User: The target is a halobacterial output domain-containing protein from Halorubraceae, possibly just one domain of it.

Target sequence: MSVTATGHAESPSQAVVEAVAEREGVDPTDLTVPLYDAVDPEALDAVVQEALKYDDPSFRIEFRYYGYTISVSADGSVEVSETA

Starting nanobody, numbered sequentially: QVQLQESGGGLVQAGGSLRLSCAASGRTDSLNVMGWFRQAPGKEREFVTAIFWAGNLTNYADSVKGRFTISRDNAKNTAYLQMNSLKPEDTAVYYCAGDVGLRLSIGDEYDYWGQGTQVTVSS

This is the structural model for those sequences.
């Protein structure tokens, strides 16, 4: 099952943390693995901000975080999935 | 339009280190992402790491975090994979991949691929 979060207006990195917390059923501050263990949050935010200027439909950043596969899309939306 | 050539593979003892290089030629100003995949015998090709050109956004497979480091040299149009603390399970053909879009993917959807370089880690 995957979860799509619409928090890109605040920041993509925050949206990732919030989407994973929702999937875990916990508050974001209760996550035991910080996002920076997987990716640099400032670098992630900068790349997505640049991509939004072009609205490139091929844009996608995928990485593993908290046991999930995280996908950040061109519109800043975040998908969380439990790929095997 | 873009050609990728890996080098630096070889035989190394467990616990050792090896550095792979991926030289890009042709229309390299269009590459935004470079990465490394690997394929062990009888297994599917798997993501190892990738780096986004416009920032230092890097991404590592869980199995290599803390041991492998991706870097690039823009002047040489070359990406490097520094592999430390090698284990026999790291034995595989390592492929360089490149993408011209703004896409840093863990899937094998990259635009360009090298021919691969063999890394063998002996116990």
């Amino acid at each position: 099952m995957s979860v799509t979060a619409t928090g890109h207006a605040e920041s993509p990195s925050q949206a990732v943390v919030e989407a994973v917390a929702e999937r875990e059923g916990v508050d974001p501050t209760d996550l035991t693995v910080p996002l920076y263990d997987a990716v640099d949050p400032e670098a992630l935010d900068a790349v997505v901000q640049e991509a939004l200027k072009y609205d490139d439909p091929s844009f996608r950043i995928e990485f593993r975080y908290y046991g999930y596969t995280i996908s950040v899309s061109a519109d800043g939306s975040v998908e969380v999935s439990e790929t095997a | 339009q873009v050609q990728l050539q890996e080098s630096g593979g070889g035989l190394v003892q467990a616990g050792g280190s090896l550095r792979l290089s991926c030289a890009a030629s042709g229309r390299t100003d269009s590459l935004n992402v470079m990465g490394w995949f690997r394929q062990a015998p009888g297994k599917e090709r798997e993501f190892v790491t990738a780096i986004f050109w416009a920032g230092n956004l890097t991404n590592y497979a869980d199995s290599v975090k803390g041991r492998f480091t991706i870097s690039r040299d823009n002047a040489k149009n070359t990406a490097y994979l520094q592999m430390n603390s090698l284990k026999p399970e790291d034995t595989a053909v390592y492929y360089c991949a490149g993408d011209v879009g703004l896409r840093l993917s863990i899937g094998d959807e990259y635009d360009y691929w090298g021919q691969g370089t063999q890394v063998t880690v002996s116990s």

Advisor: All structures and outcomes here are computed predictions, untested by experiment.

User: The binder's Leu57, in CDR2, rests against the target's Val39, Ala43, Leu44, Val47 and Ile61. How would binding shift with L57V?

Advisor: It would likely weaken, and no reliable bound arrangement emerges. Valine is shorter and probably cannot fill this hydrophobic patch. The starting design remains the running best.

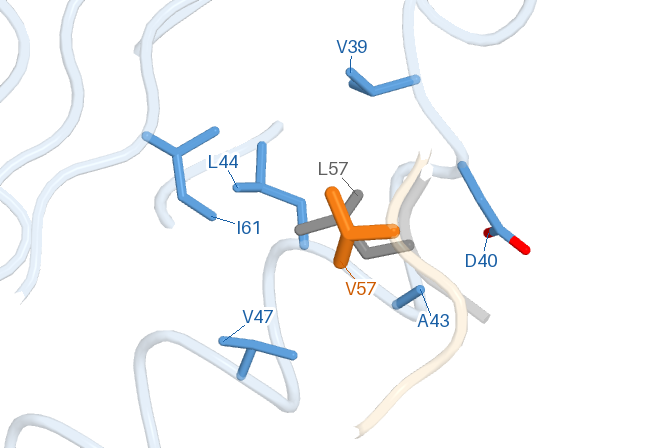
L57V beside target Val39, Ala43, Leu44, Val47 and Ile61, with the old side chain gray, the new one orange and target residues blue. Each close-up shows one of several predicted models, with close polar atoms joined by dashes; the text counts only contacts that most of the models share.

User: The binder's Asn56, also in CDR2, grazes target Ala43. Is binding diminished in the N56D mutant?

Advisor: No, it is predicted to be about the same. Aspartate makes no lasting contact, suggesting a peripheral position. Binder Asn59 gains target Val39 but loses a backbone hydrogen bond to target Glu62, while binder Leu102 leaves target Ala51. The substitution is not kept.

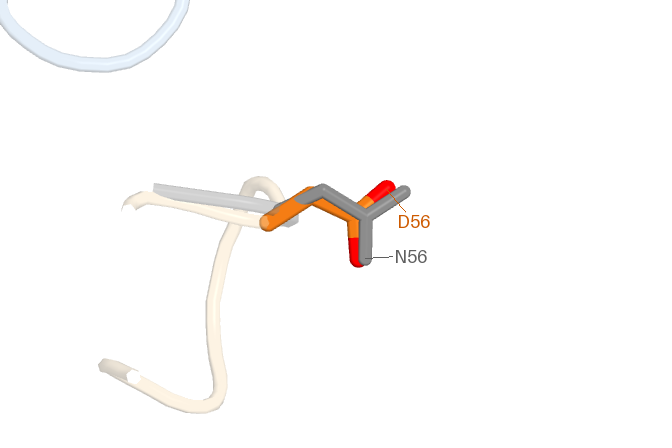
N56D, with no target residue near enough to draw.

User: Might N56R, at that same lightly touching position, be expected to bind more poorly?

Advisor: No; binding should be similar. Arginine only brushes target Ala43 and Ala46, and binder Leu102 again leaves target Ala51. Neither charge seems to find a partner here, so Asn56 stays.

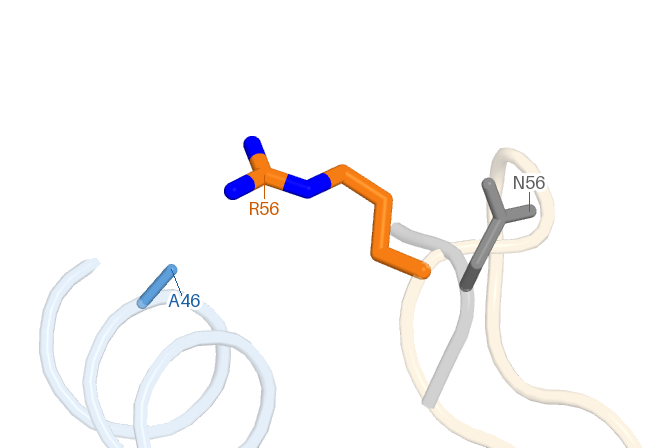
N56R beside target Ala46.

User: Back at the binder's Leu57, on the hydrophobic patch around target Leu44, what would L57I do?

Advisor: Binding would likely weaken, with no dependable placement on the target. Isoleucine matches leucine's size but, like valine, branches next to the backbone, so shape appears to matter as well as hydrophobicity. Leu57 stays.

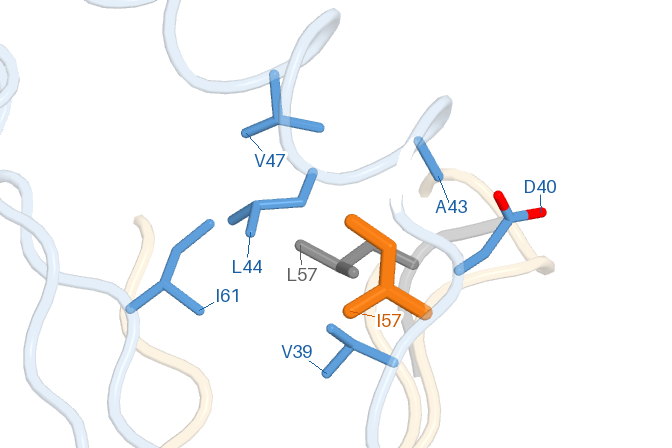
L57I beside target Val39, Ala43, Leu44, Val47 and Ile61.

User: The binder's Phe52, in CDR2, lies against target Val47. Does F52M diminish binding?

Advisor: No, predicted binding is essentially unchanged. Methionine touches target Val47 and Ile61, so a flexible hydrophobic chain can apparently stand in for the ring. With no advantage, it is not adopted.

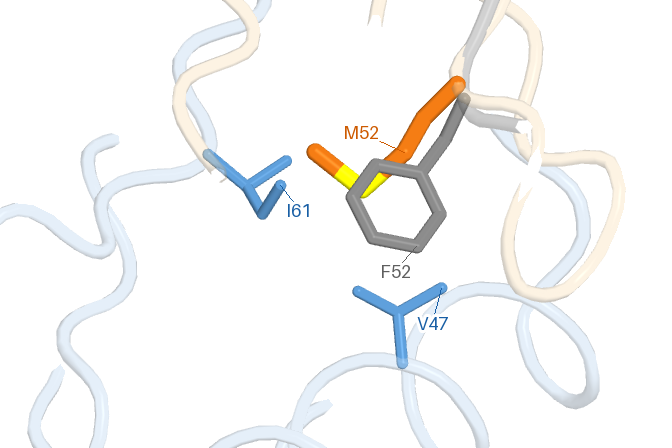
F52M beside target Val47 and Ile61.

User: In CDR3, the binder's Ile106 leans on target Glu62 and hydrogen-bonds to it through its own backbone. Might I106M bind more poorly?

Advisor: No; it should bind better. Methionine keeps those contacts and extends to target Phe63 and Arg64. The binder's framework Asp62 also gains a salt bridge with target Arg64, although binder Leu102 loses target Ala51. The longer, unbranched chain probably covers more of this strand. This mutant becomes the running best.

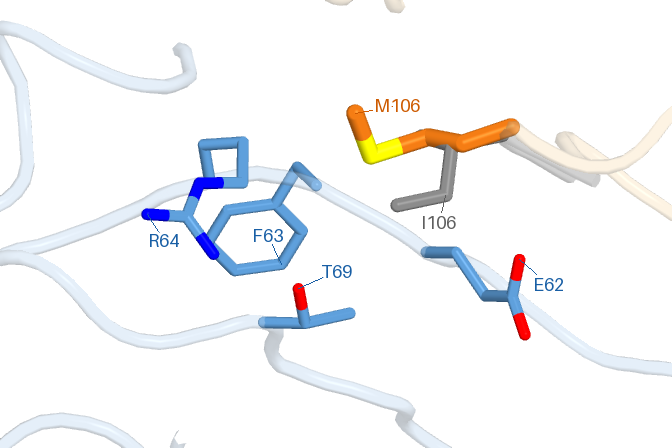
I106M beside target Glu62, Phe63, Arg64 and Thr69.

User: How would binding shift if the binder's Phe52, against target Val47, took on F52E?

Advisor: It would likely weaken sharply, and no convincing complex is predicted. Phenylalanine and methionine both offer a nonpolar surface, whereas glutamate would presumably bury an unpaired charge. Phe52 stays.

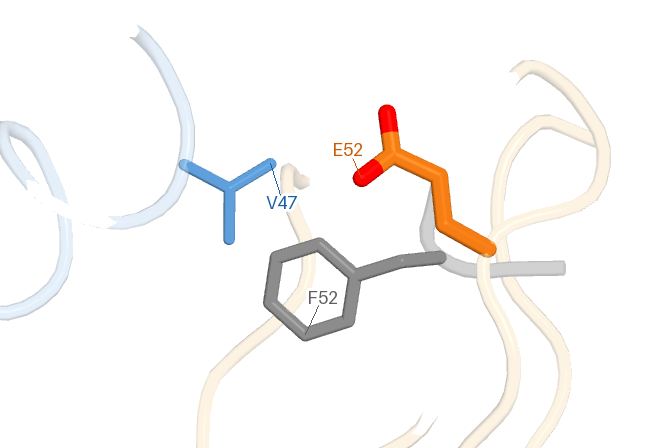
F52E beside target Val47.

User: Is binding diminished by L57Y, replacing the binder's leucine that contacts target Leu44, Val47 and their neighbors?

Advisor: Yes, greatly, according to the prediction, which finds no trustworthy pose. Tyrosine's rigid ring is probably too bulky. Smaller, differently branched and larger replacements all fare worse, suggesting a close fit around leucine, which stays.

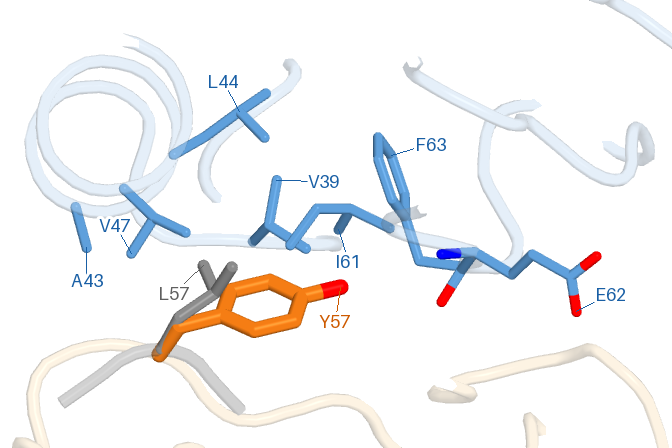
L57Y laid onto the earlier design's pose, beside target Val39, Ala43, Leu44, Val47, Ile61, Glu62 and Phe63.

User: The binder's Met106 spans target Glu62, Phe63 and Arg64, with a backbone hydrogen bond to Glu62. Might M106P bind more poorly?

Advisor: Yes, much poorer binding is expected, with no reliable docking. Proline has no backbone NH to donate, restricts the loop and lacks methionine's reach; any of these could contribute. Met106 is retained.

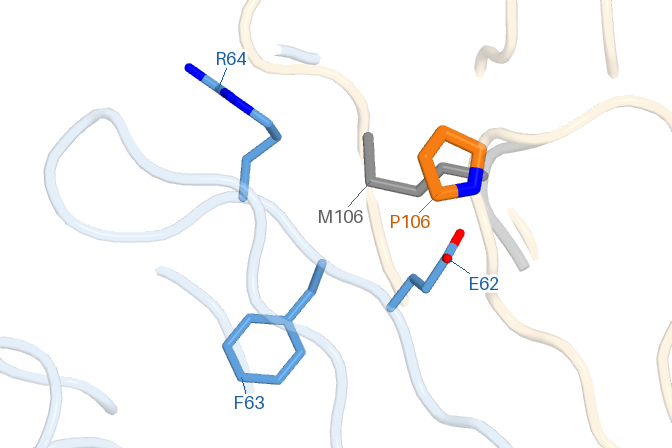
M106P laid onto the earlier design's pose, beside target Glu62, Phe63 and Arg64.

User: The binder's Gly101, in CDR3, has no consistent contact with the target. How would G101H affect binding?

Advisor: It would probably strengthen. Histidine only skims target Ser58, so the contacts hardly explain the gain; replacing a flexible glycine may steady the loop. The running best is now G101H/I106M.

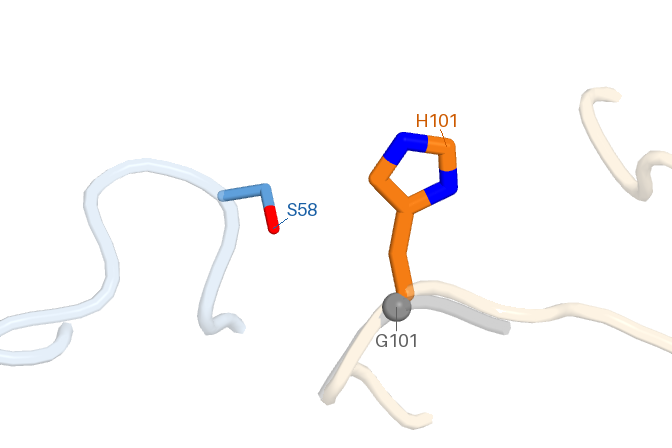
G101H beside target Ser58.

User: The binder's Ser105, in CDR3, lightly touches target Arg60 and Glu62. Is binding diminished with S105N?

Advisor: Yes, it is predicted to drop steeply, leaving no well-defined complex. Serine's light contacts don't account for that. It does sit between binder Leu104 and Met106, whose backbones hydrogen-bond to the target strand, so a larger side chain may disturb that pairing. Ser105 stays.

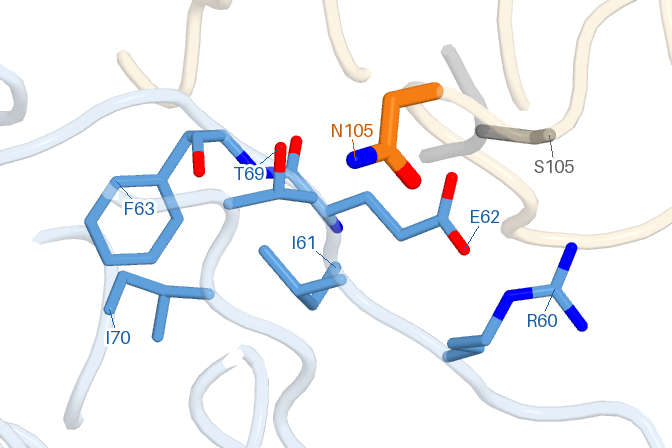
S105N laid onto the earlier design's pose, beside target Arg60, Ile61, Glu62, Phe63, Thr69 and Ile70.

User: Might M106K bind more poorly, with lysine replacing the binder's methionine along target Glu62, Phe63 and Arg64?

Advisor: Yes, far poorer binding is expected, and no credible pose is found. Lysine has similar reach, but its charge may be repelled by target Arg64 or be costly to bury, despite the nearby Glu62. Length alone seems insufficient, and Met106 stays.

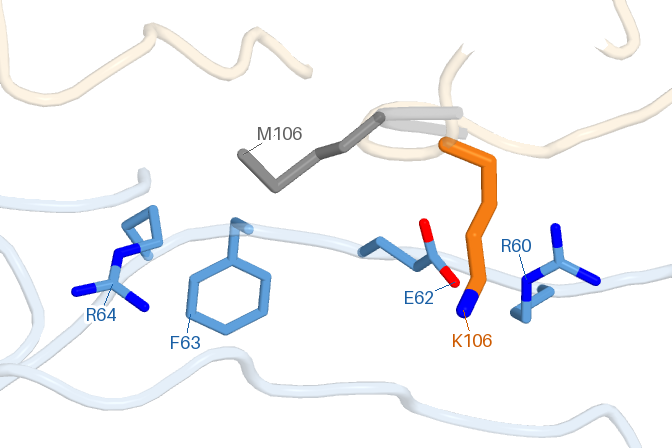
M106K laid onto the earlier design's pose, beside target Arg60, Glu62, Phe63 and Arg64.

User: In the running best, the binder's Leu102, in CDR3, contacts target Ala51 and Phe59. What would L102A do to binding?

Advisor: It would probably strengthen it. Alanine nestles against target Tyr54 and Asp56, and its backbone hydrogen-bonds to Asp56 and to the backbone of target Arg60. Binder Phe52 also reaches target Tyr54. Removing bulk may let the loop settle closer. The running best becomes G101H/L102A/I106M.

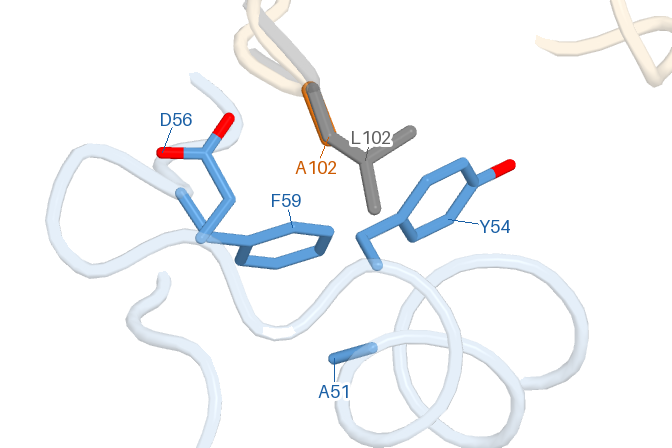
L102A beside target Ala51, Tyr54, Asp56 and Phe59.

User: The binder's His101 now rests on target Asp56. Does H101Y diminish binding?

Advisor: Yes, severely in the prediction, with no dependable bound structure. Histidine's compact polar ring may suit the acidic Asp56, while the larger tyrosine may crowd this target loop. Merely replacing glycine is apparently not enough, and His101 stays.

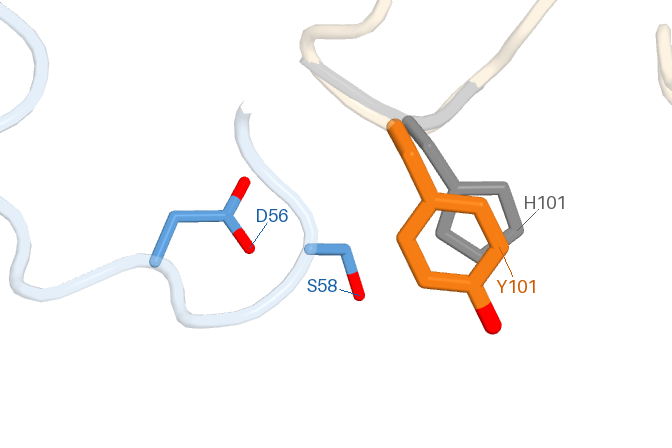
H101Y beside target Asp56 and Ser58.

User: The binder's Leu104, in CDR3, lies on target Ile61 and makes backbone-to-backbone hydrogen bonds with target Arg60 and Glu62. Might L104D bind more poorly?

Advisor: Yes, much poorer binding is expected, and the binder finds no convincing placement. Aspartate would trade hydrophobic contact for a charge beside Ile61, and it favors strand geometry less, probably undermining the backbone pairing too. Leu104 stays.

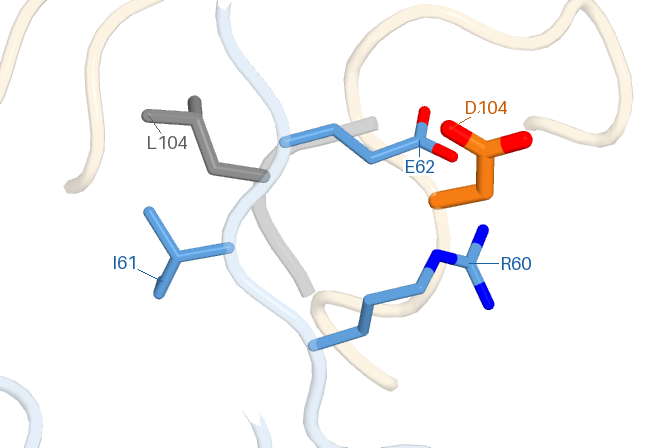
L104D laid onto the earlier design's pose, beside target Arg60, Ile61 and Glu62.

User: The binder's Gly55, in CDR2, makes no persistent target contact. How would binding shift with G55M?

Advisor: It would probably strengthen. Methionine lies along the target helix at Ala46, Val47 and Glu50, covering surface that glycine cannot reach. That seems to outweigh the loss of binder Ala102's backbone hydrogen bond to target Arg60. The substitution is kept.

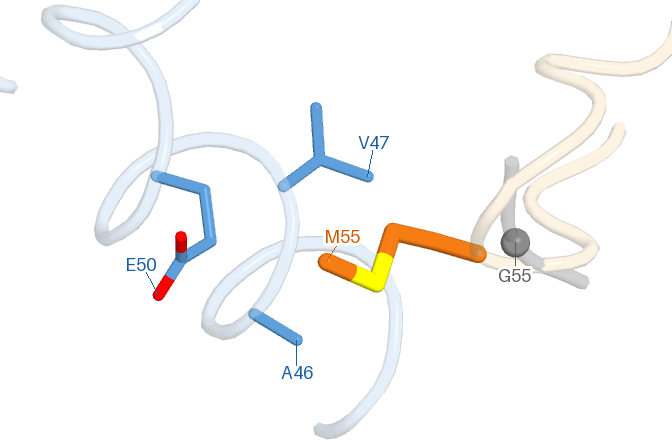
G55M beside target Ala46, Val47 and Glu50.

User: Which design is best overall?

Advisor: G55M/G101H/L102A/I106M, which is predicted to bind far better than the starting nanobody, with a confidently modelled interface.

Its sequence: QVQLQESGGGLVQAGGSLRLSCAASGRTDSLNVMGWFRQAPGKEREFVTAIFWAMNLTNYADSVKGRFTISRDNAKNTAYLQMNSLKPEDTAVYYCAGDVHARLSMGDEYDYWGQGTQVTVSS

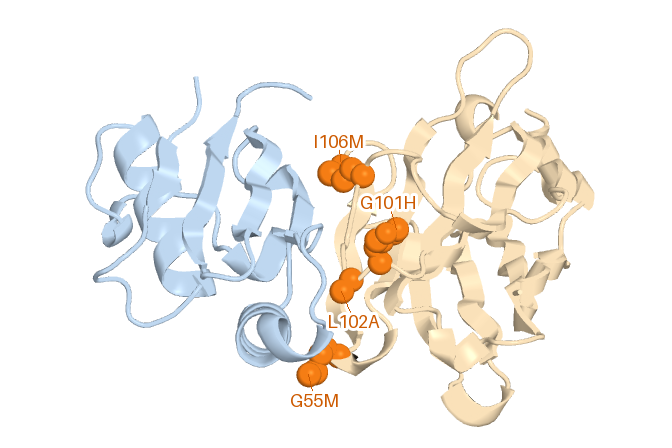
The final complex, with the target pale blue, the binder pale orange and the side chains that differ from the start as orange spheres.

User: What does this target want from a binder?

Advisor: The predictions favor hydrophobic CDR2 side chains on the target's helix and neighboring Ile61: leucine specifically at binder position 57, phenylalanine or methionine at 52, and methionine at 55. Binder position 56 accepts either charge without benefit.

They also favor CDR3 pairing with the target strand from Arg60 to Arg64, with hydrophobic Leu104, small Ser105 and long, uncharged Met106. Binder Asn59 and Asp62 support this with a hydrogen bond to target Glu62's backbone and a salt bridge to target Arg64. Near target Tyr54 and Asp56, the preference is for histidine at binder position 101 and a small alanine at 102.

The changes to avoid in the binder, by these predictions, are acidic residues at 52 or 104, lysine or proline at 106, valine, isoleucine or tyrosine at 57, and extra bulk such as tyrosine at 101 or asparagine at 105.